A phenylalanine on a strand lies alongside a helical patch of leucines and methionines at this site on a tetratricopeptide repeat-containing protein from Polaromonas sp. YR568. The binder is a 125-residue nanobody. Every structure and binding outcome here is computed, not measured.

Target sequence: MAPGDFYMLGSLQAEMKKIEPAIHSLEHEIQLSLTLSESYYLCSSAIILASLLIEAGDIPEAKKILKLVDPGEGGFIPHVGYKTKVELLARVEEKLKK

Starting nanobody: QVQLQESGGGLVQAGGSLRLSCAASGRIPSIAIMGWFRKAPGKEREFVAAIIWRRGEIYYADSVKGRFAFSRDNAKNTVYLQMNSLKPEDTAVYYCVAILFLPRPSGGVVPYSYWGQGTQVTVSS

Numbering is sequential along each chain, not by an antibody scheme. Mutations are always in the binder and are made on the template, the best design so far.

Design 1 carries P111Q in CDR3, where proline rests against target F76. Predicted affinity flag: up, by a wide margin. Glutamine keeps that contact, while binder I33 reaches target L12 and binder S106 hydrogen-bonds to target E73. Removing the proline may let the loop settle differently. This becomes the template.

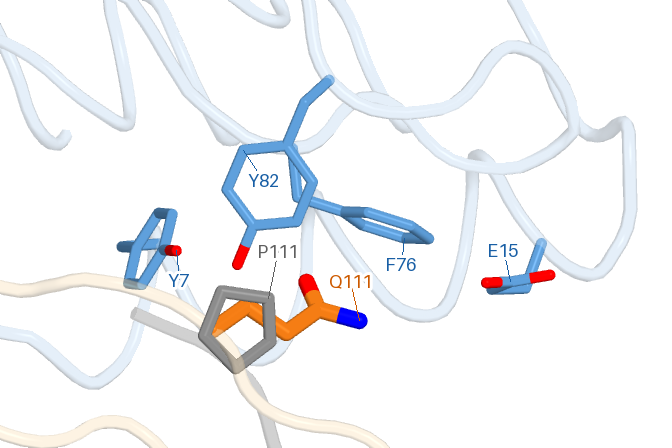
P111Q, old side chain gray and new orange, with target Y7, E15, F76 and Y82 in blue. Throughout, dashed lines are the polar contacts of just the one model drawn; the discussion ignores those that don't recur across predictions.

Design 2 combines I52Y and Y59A in CDR2 with F101Q in CDR3. I52 and Y59 share target L9 and L12, Y59 also covers target M16, and F101 meets target Y7, M8 and S11. For this trio, predicted binding is far lower. No reliable pose emerges, so disrupted hydrophobic packing is only a guess.

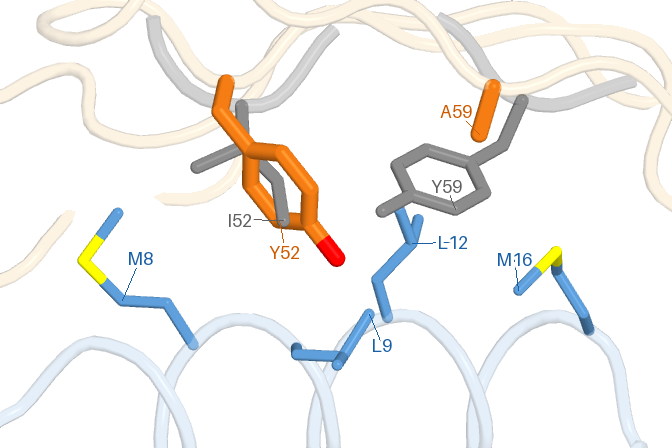
I52Y and Y59A with target M8, L9, L12 and M16.

Design 3 carries Q111R, Y112R and S113H in CDR3, where only Q111 has a steady partner, target F76. Modelled binding comes out about level with the template, which stays. R111 hydrogen-bonds to target S11, both it and H113 touch target F76, and R112 finds no partner. Lost hydrogen bonds to target E73 and G74 may offset the gains.

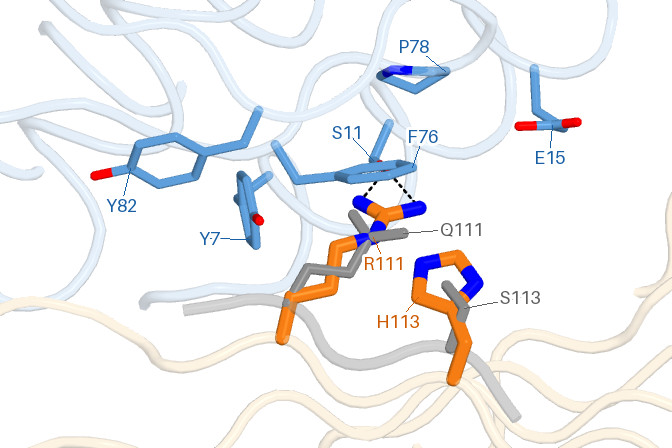
Q111R and S113H with target S11, E15 and F76.

Design 4 pairs Y59L, on the helical patch, with R104N in CDR3, where arginine forms a salt bridge with target E73 and bonds to the target G74 backbone. Annotation: expected to bind far worse. L59 keeps tyrosine's partners, but N104 disengages and binder R55 loses its salt bridge to target D5. Lost charge pairing or the missing ring could be responsible.

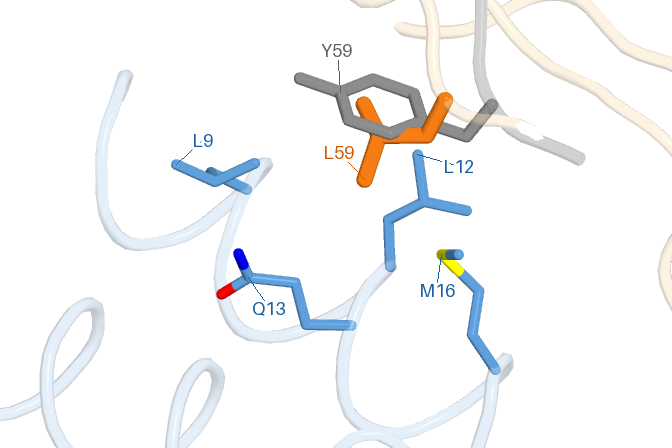
Y59L with target L9, L12, Q13 and M16.

Design 5 carries Y59S, S106P and Y112R. Y59 covers the patch, S106 bonds to target E73, and Y112 has no lasting contact. Predicted affinity flag: sharply down. The binder cannot be placed with confidence. Serine probably covers the patch poorly, and proline lacks a hydroxyl to offer target E73.

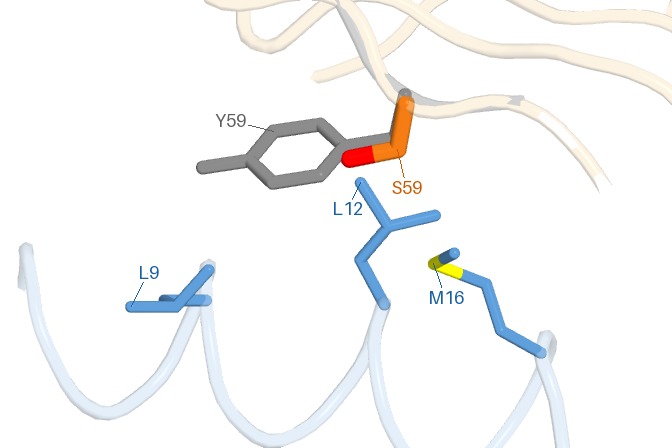
Y59S laid onto the template's pose, with target L9, L12 and M16.

Design 6 carries I52S, R104S and G108F. I52 lies on target L9 and L12, R104 holds target E73 and G74, and G108 in CDR3 grazes target Y40. For this set, computed binding is much lower. The pose is uncertain, leaving lost packing, lost charge and added bulk all plausible causes.

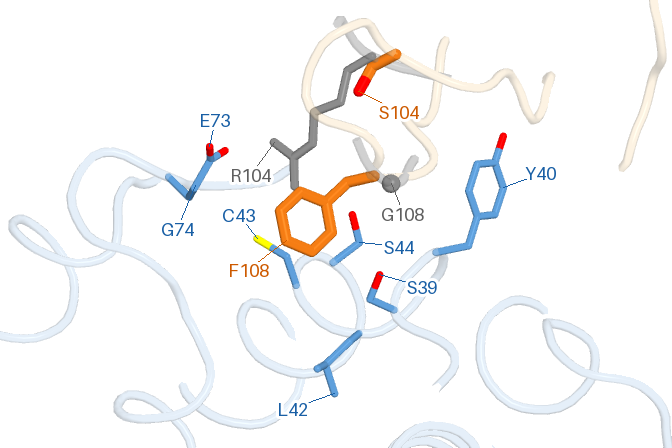
R104S and G108F laid onto the template's pose, with target Y40, C43, E73 and G74.

Design 7 makes Y59P alone, replacing the ring over target L9, L12 and M16. The binding prediction is a large loss against the template. Proline no longer reaches target L9, and binder A32 leaves target M8. Reduced coverage is a likely cause, though proline may also strain the backbone.

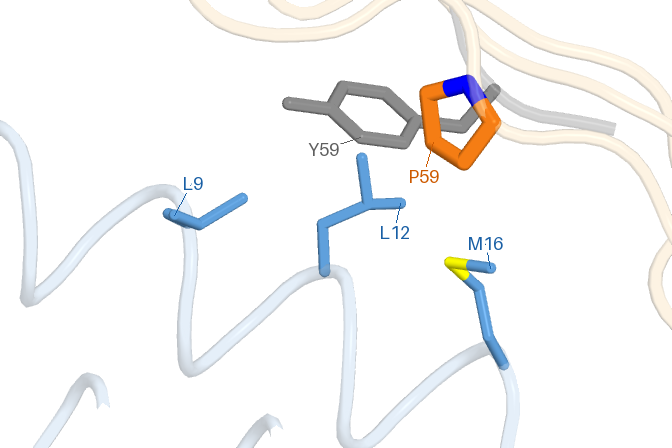
Y59P with target L9, L12 and M16.

Design 8 joins Y59M, on the same patch, to R54H in CDR2, where arginine pairs with target D5. Annotation: predicted to bind worse. M59 retains tyrosine's partners, while H54 loses steady contact. The broken salt bridge may matter, as may exchanging a flat ring for a flexible chain.

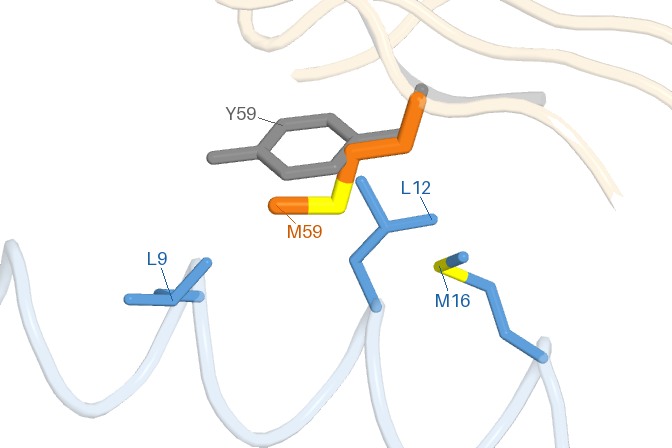
Y59M with target L9, L12 and M16.

Design 9 carries I33T in CDR1, R104H and G108L. I33 touches target L12, R104 engages target E73 and G74, and G108 skims target Y40. Predicted affinity flag: far down. L108 reaches target C43, but T33 only brushes target M8, H104 has no steady partner, and binder S106 releases target E73. The new packing apparently cannot repay these losses.

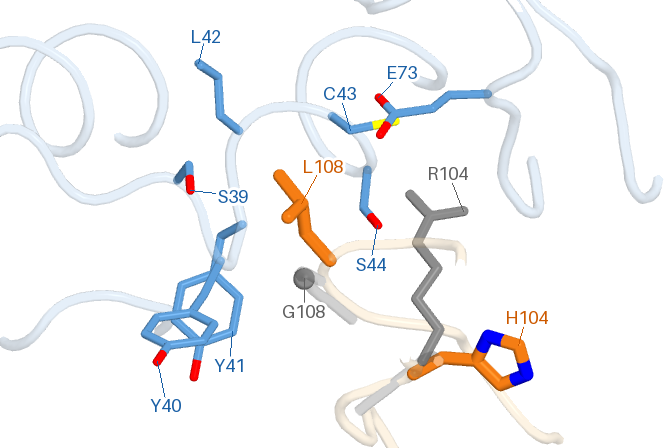
G108L and R104H with target Y40, C43 and E73.

Design 10 makes Q111A, shortening the side chain against target F76. For Q111A, modelled binding is lower. Alanine still touches that ring, but binder V109 leaves target Y7, and contacts gained with target M8 and S44 do not compensate. Glutamine thus seems to offer more than the absence of proline, perhaps reach and polarity.

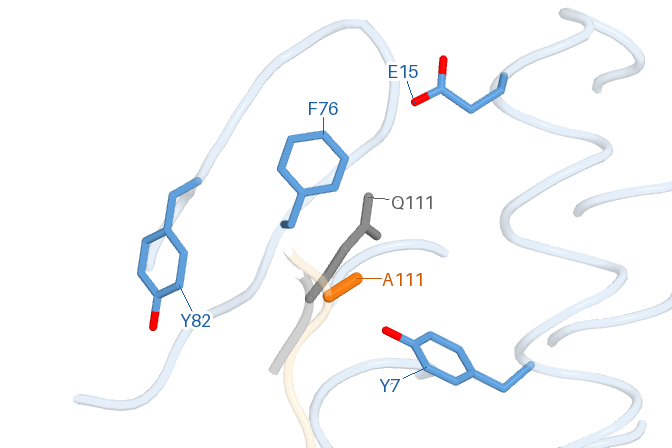
Q111A with target Y7, E15, F76 and Y82.

Design 11 pairs I52L, over target L9 and L12, with the reversion Q111P, against target F76. Computed binding shows rough parity, and the template stays. L52 adds target M8 and binder V110 meets target F76, while links to target K17 and E73 lapse. Given design 1, leucine may be offsetting a cost of proline.

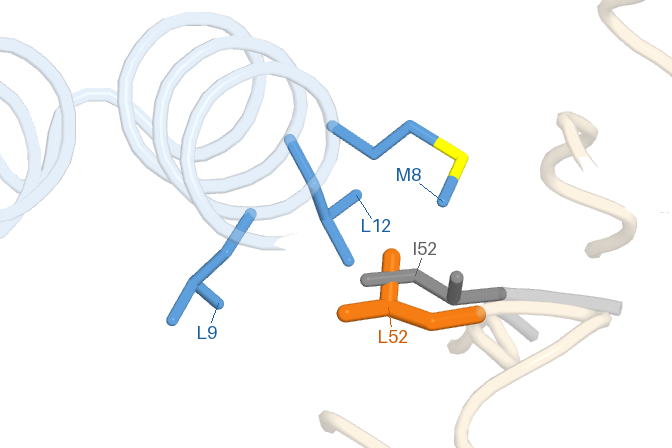
I52L with target M8, L9 and L12.

Design 12 carries G108H and S113Y. G108 hardly reaches target Y40, and S113 has no stable partner. Annotation: expected to bind better. H108 lies against target C43 and E73 and bonds to the target G74 backbone. Y113 hydrogen-bonds to target E15 and leans on target F76. These polar rings seem to outweigh the bonds lost by binder R104 and S106, although neither is tested alone. This becomes the template.

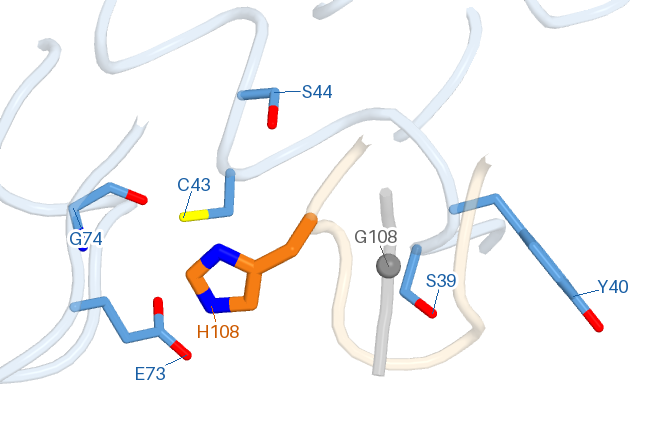
G108H with target Y40, C43, E73 and G74.

Design 13 combines I52L and Y59F, whose original residues together cover target L9, L12 and M16. Predicted affinity flag: about flat, so the template stays. L52 again adds target M8, and F59 keeps all of tyrosine's partners, suggesting that the ring matters more than its hydroxyl.

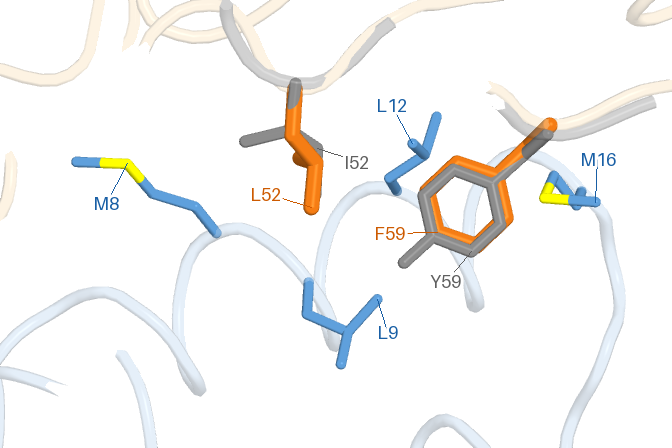
Y59F and I52L with target M8, L9, L12 and M16.

Design 14 makes A32G in CDR1, where alanine now only grazes target M8. For A32G, predicted binding is steady, and the mutation is not kept. Glycine's contact is just as faint, so the methyl group probably contributes little.

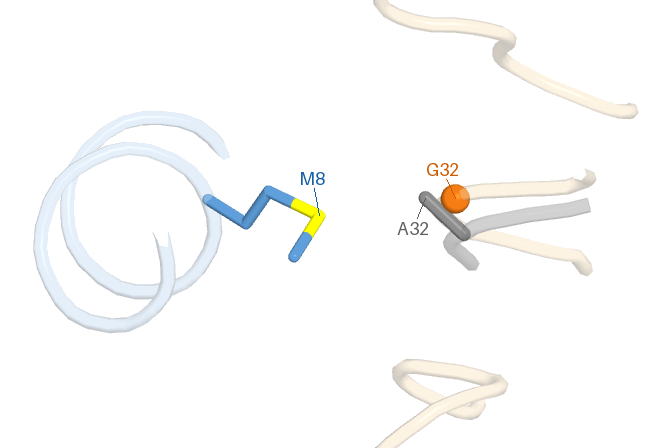
A32G with target M8.

Design 15 carries I52L and W53L in CDR2 with V110G in CDR3. I52 sits on target L9 and L12, while the others have no persistent contact. Modelled binding shows a large gain over the template. L52 and binder I31 reach target M8, binder R54 bonds to the target P3 backbone, and binder P105 releases target S39 and Y40. L53 and G110 still lack partners. Since earlier designs with I52L come out level, these two may help indirectly through loop shape, which the contacts cannot establish. All three mutations enter the template.

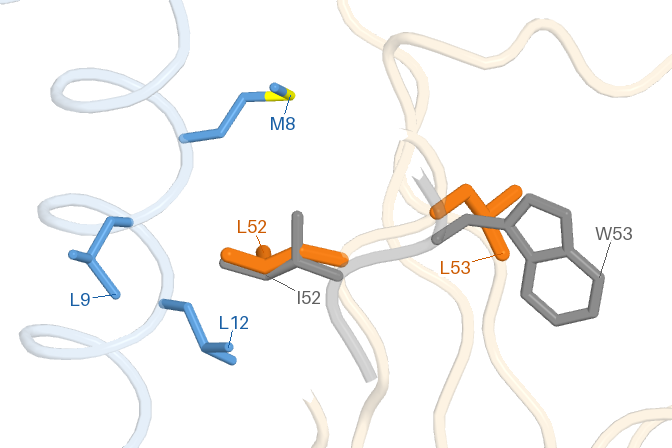
I52L and W53L with target M8, L9 and L12.

Design 16 makes H108N. Histidine here touches target C43 and E73 and bonds to the target S39 backbone. Annotation: predicted to bind worse. Asparagine keeps target C43 and bonds to target E73, but the backbone bond goes, and binder P103 and V109 leave target Y40 and Y7, respectively. Histidine's ring may brace the surrounding loop better.

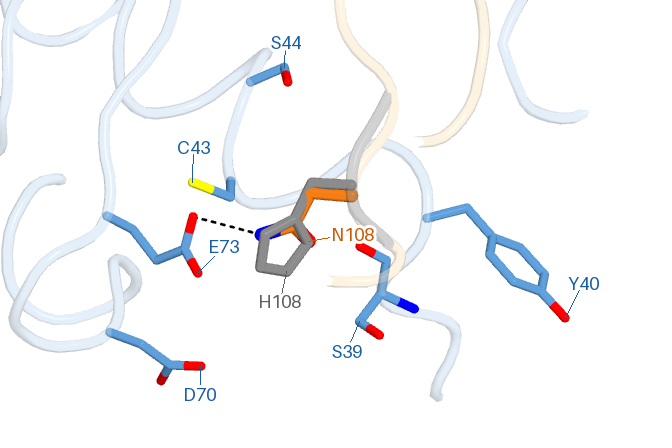
H108N with target S39, Y40, C43 and E73.

Design 17 makes A32Y, enlarging the residue at the edge of target M8. Predicted affinity flag: down. Tyrosine finds no steady partner, and binder Q111 loses its packing against target Y7. With glycine tolerated, this position seems to suit small side chains.

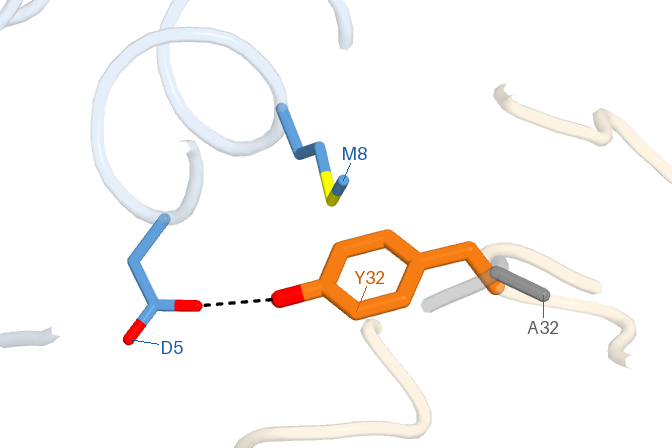
A32Y with target D5 and M8.

Design 18 pairs I33V with Y59G. I33 lightly touches target M8 and L12, and Y59 spans target L9, L12 and M16. For this pair, computed binding is far lower. V33 merely brushes target L12 and G59 target M16, while binder A50 and E44 lose target L12 and K17, respectively. Uncovering the patch is the likeliest cause, though I33V may contribute.

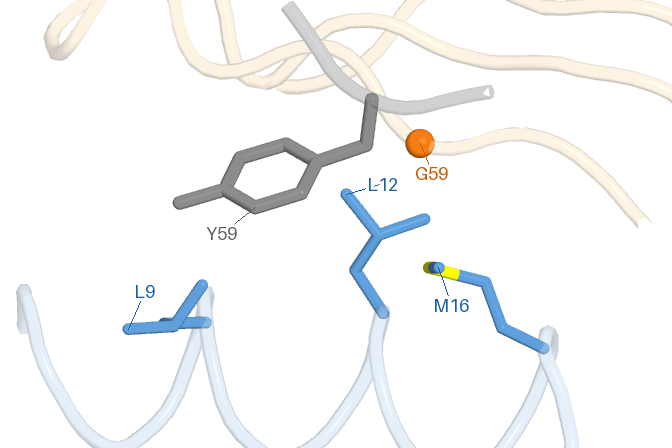
Y59G with target L9, L12 and M16.

Design 15 is the best overall, carrying I52L, W53L, G108H, V110G, P111Q and S113Y. It is predicted to bind far better than the start, with a confidently modelled interface.

Final nanobody: QVQLQESGGGLVQAGGSLRLSCAASGRIPSIAIMGWFRKAPGKEREFVAAILLRRGEIYYADSVKGRFAFSRDNAKNTVYLQMNSLKPEDTAVYYCVAILFLPRPSGHVGQYYYWGQGTQVTVSS

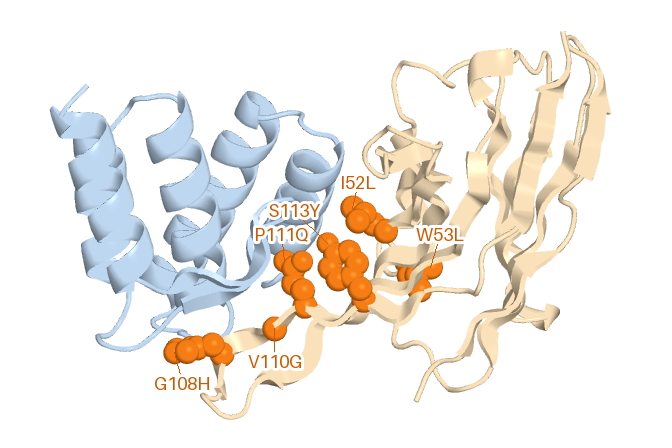
The final complex, target pale blue and binder pale orange, with side chains that differ from the start as orange spheres.

The predictions favor broad hydrophobic cover of target M8, L9, L12 and M16: an aromatic ring at binder position 59 and leucine or isoleucine at 52, supported by binder I31, F47, A50 and F101. Opposite charges border this patch, with binder R54 and R55 at target D5, and framework E44 and D62 at target K17 and K18.

In CDR3 they favor side chains that both pack and hydrogen-bond: histidine at 108 for target S39, C43 and E73, glutamine at 111 for target Y7, S11 and F76, and tyrosine at 113 for target E15 and F76. Binder V109 bonds through its backbone to target Y40 and S44, and binder R104 bonds to target G74 and Y82.

They disfavor a bulky tyrosine at binder position 32, asparagine at 108 and alanine at 111. Every design with a nonaromatic residue at 59, or without arginine at 54 or 104, is also predicted to bind worse, although only Y59P tests such a change alone.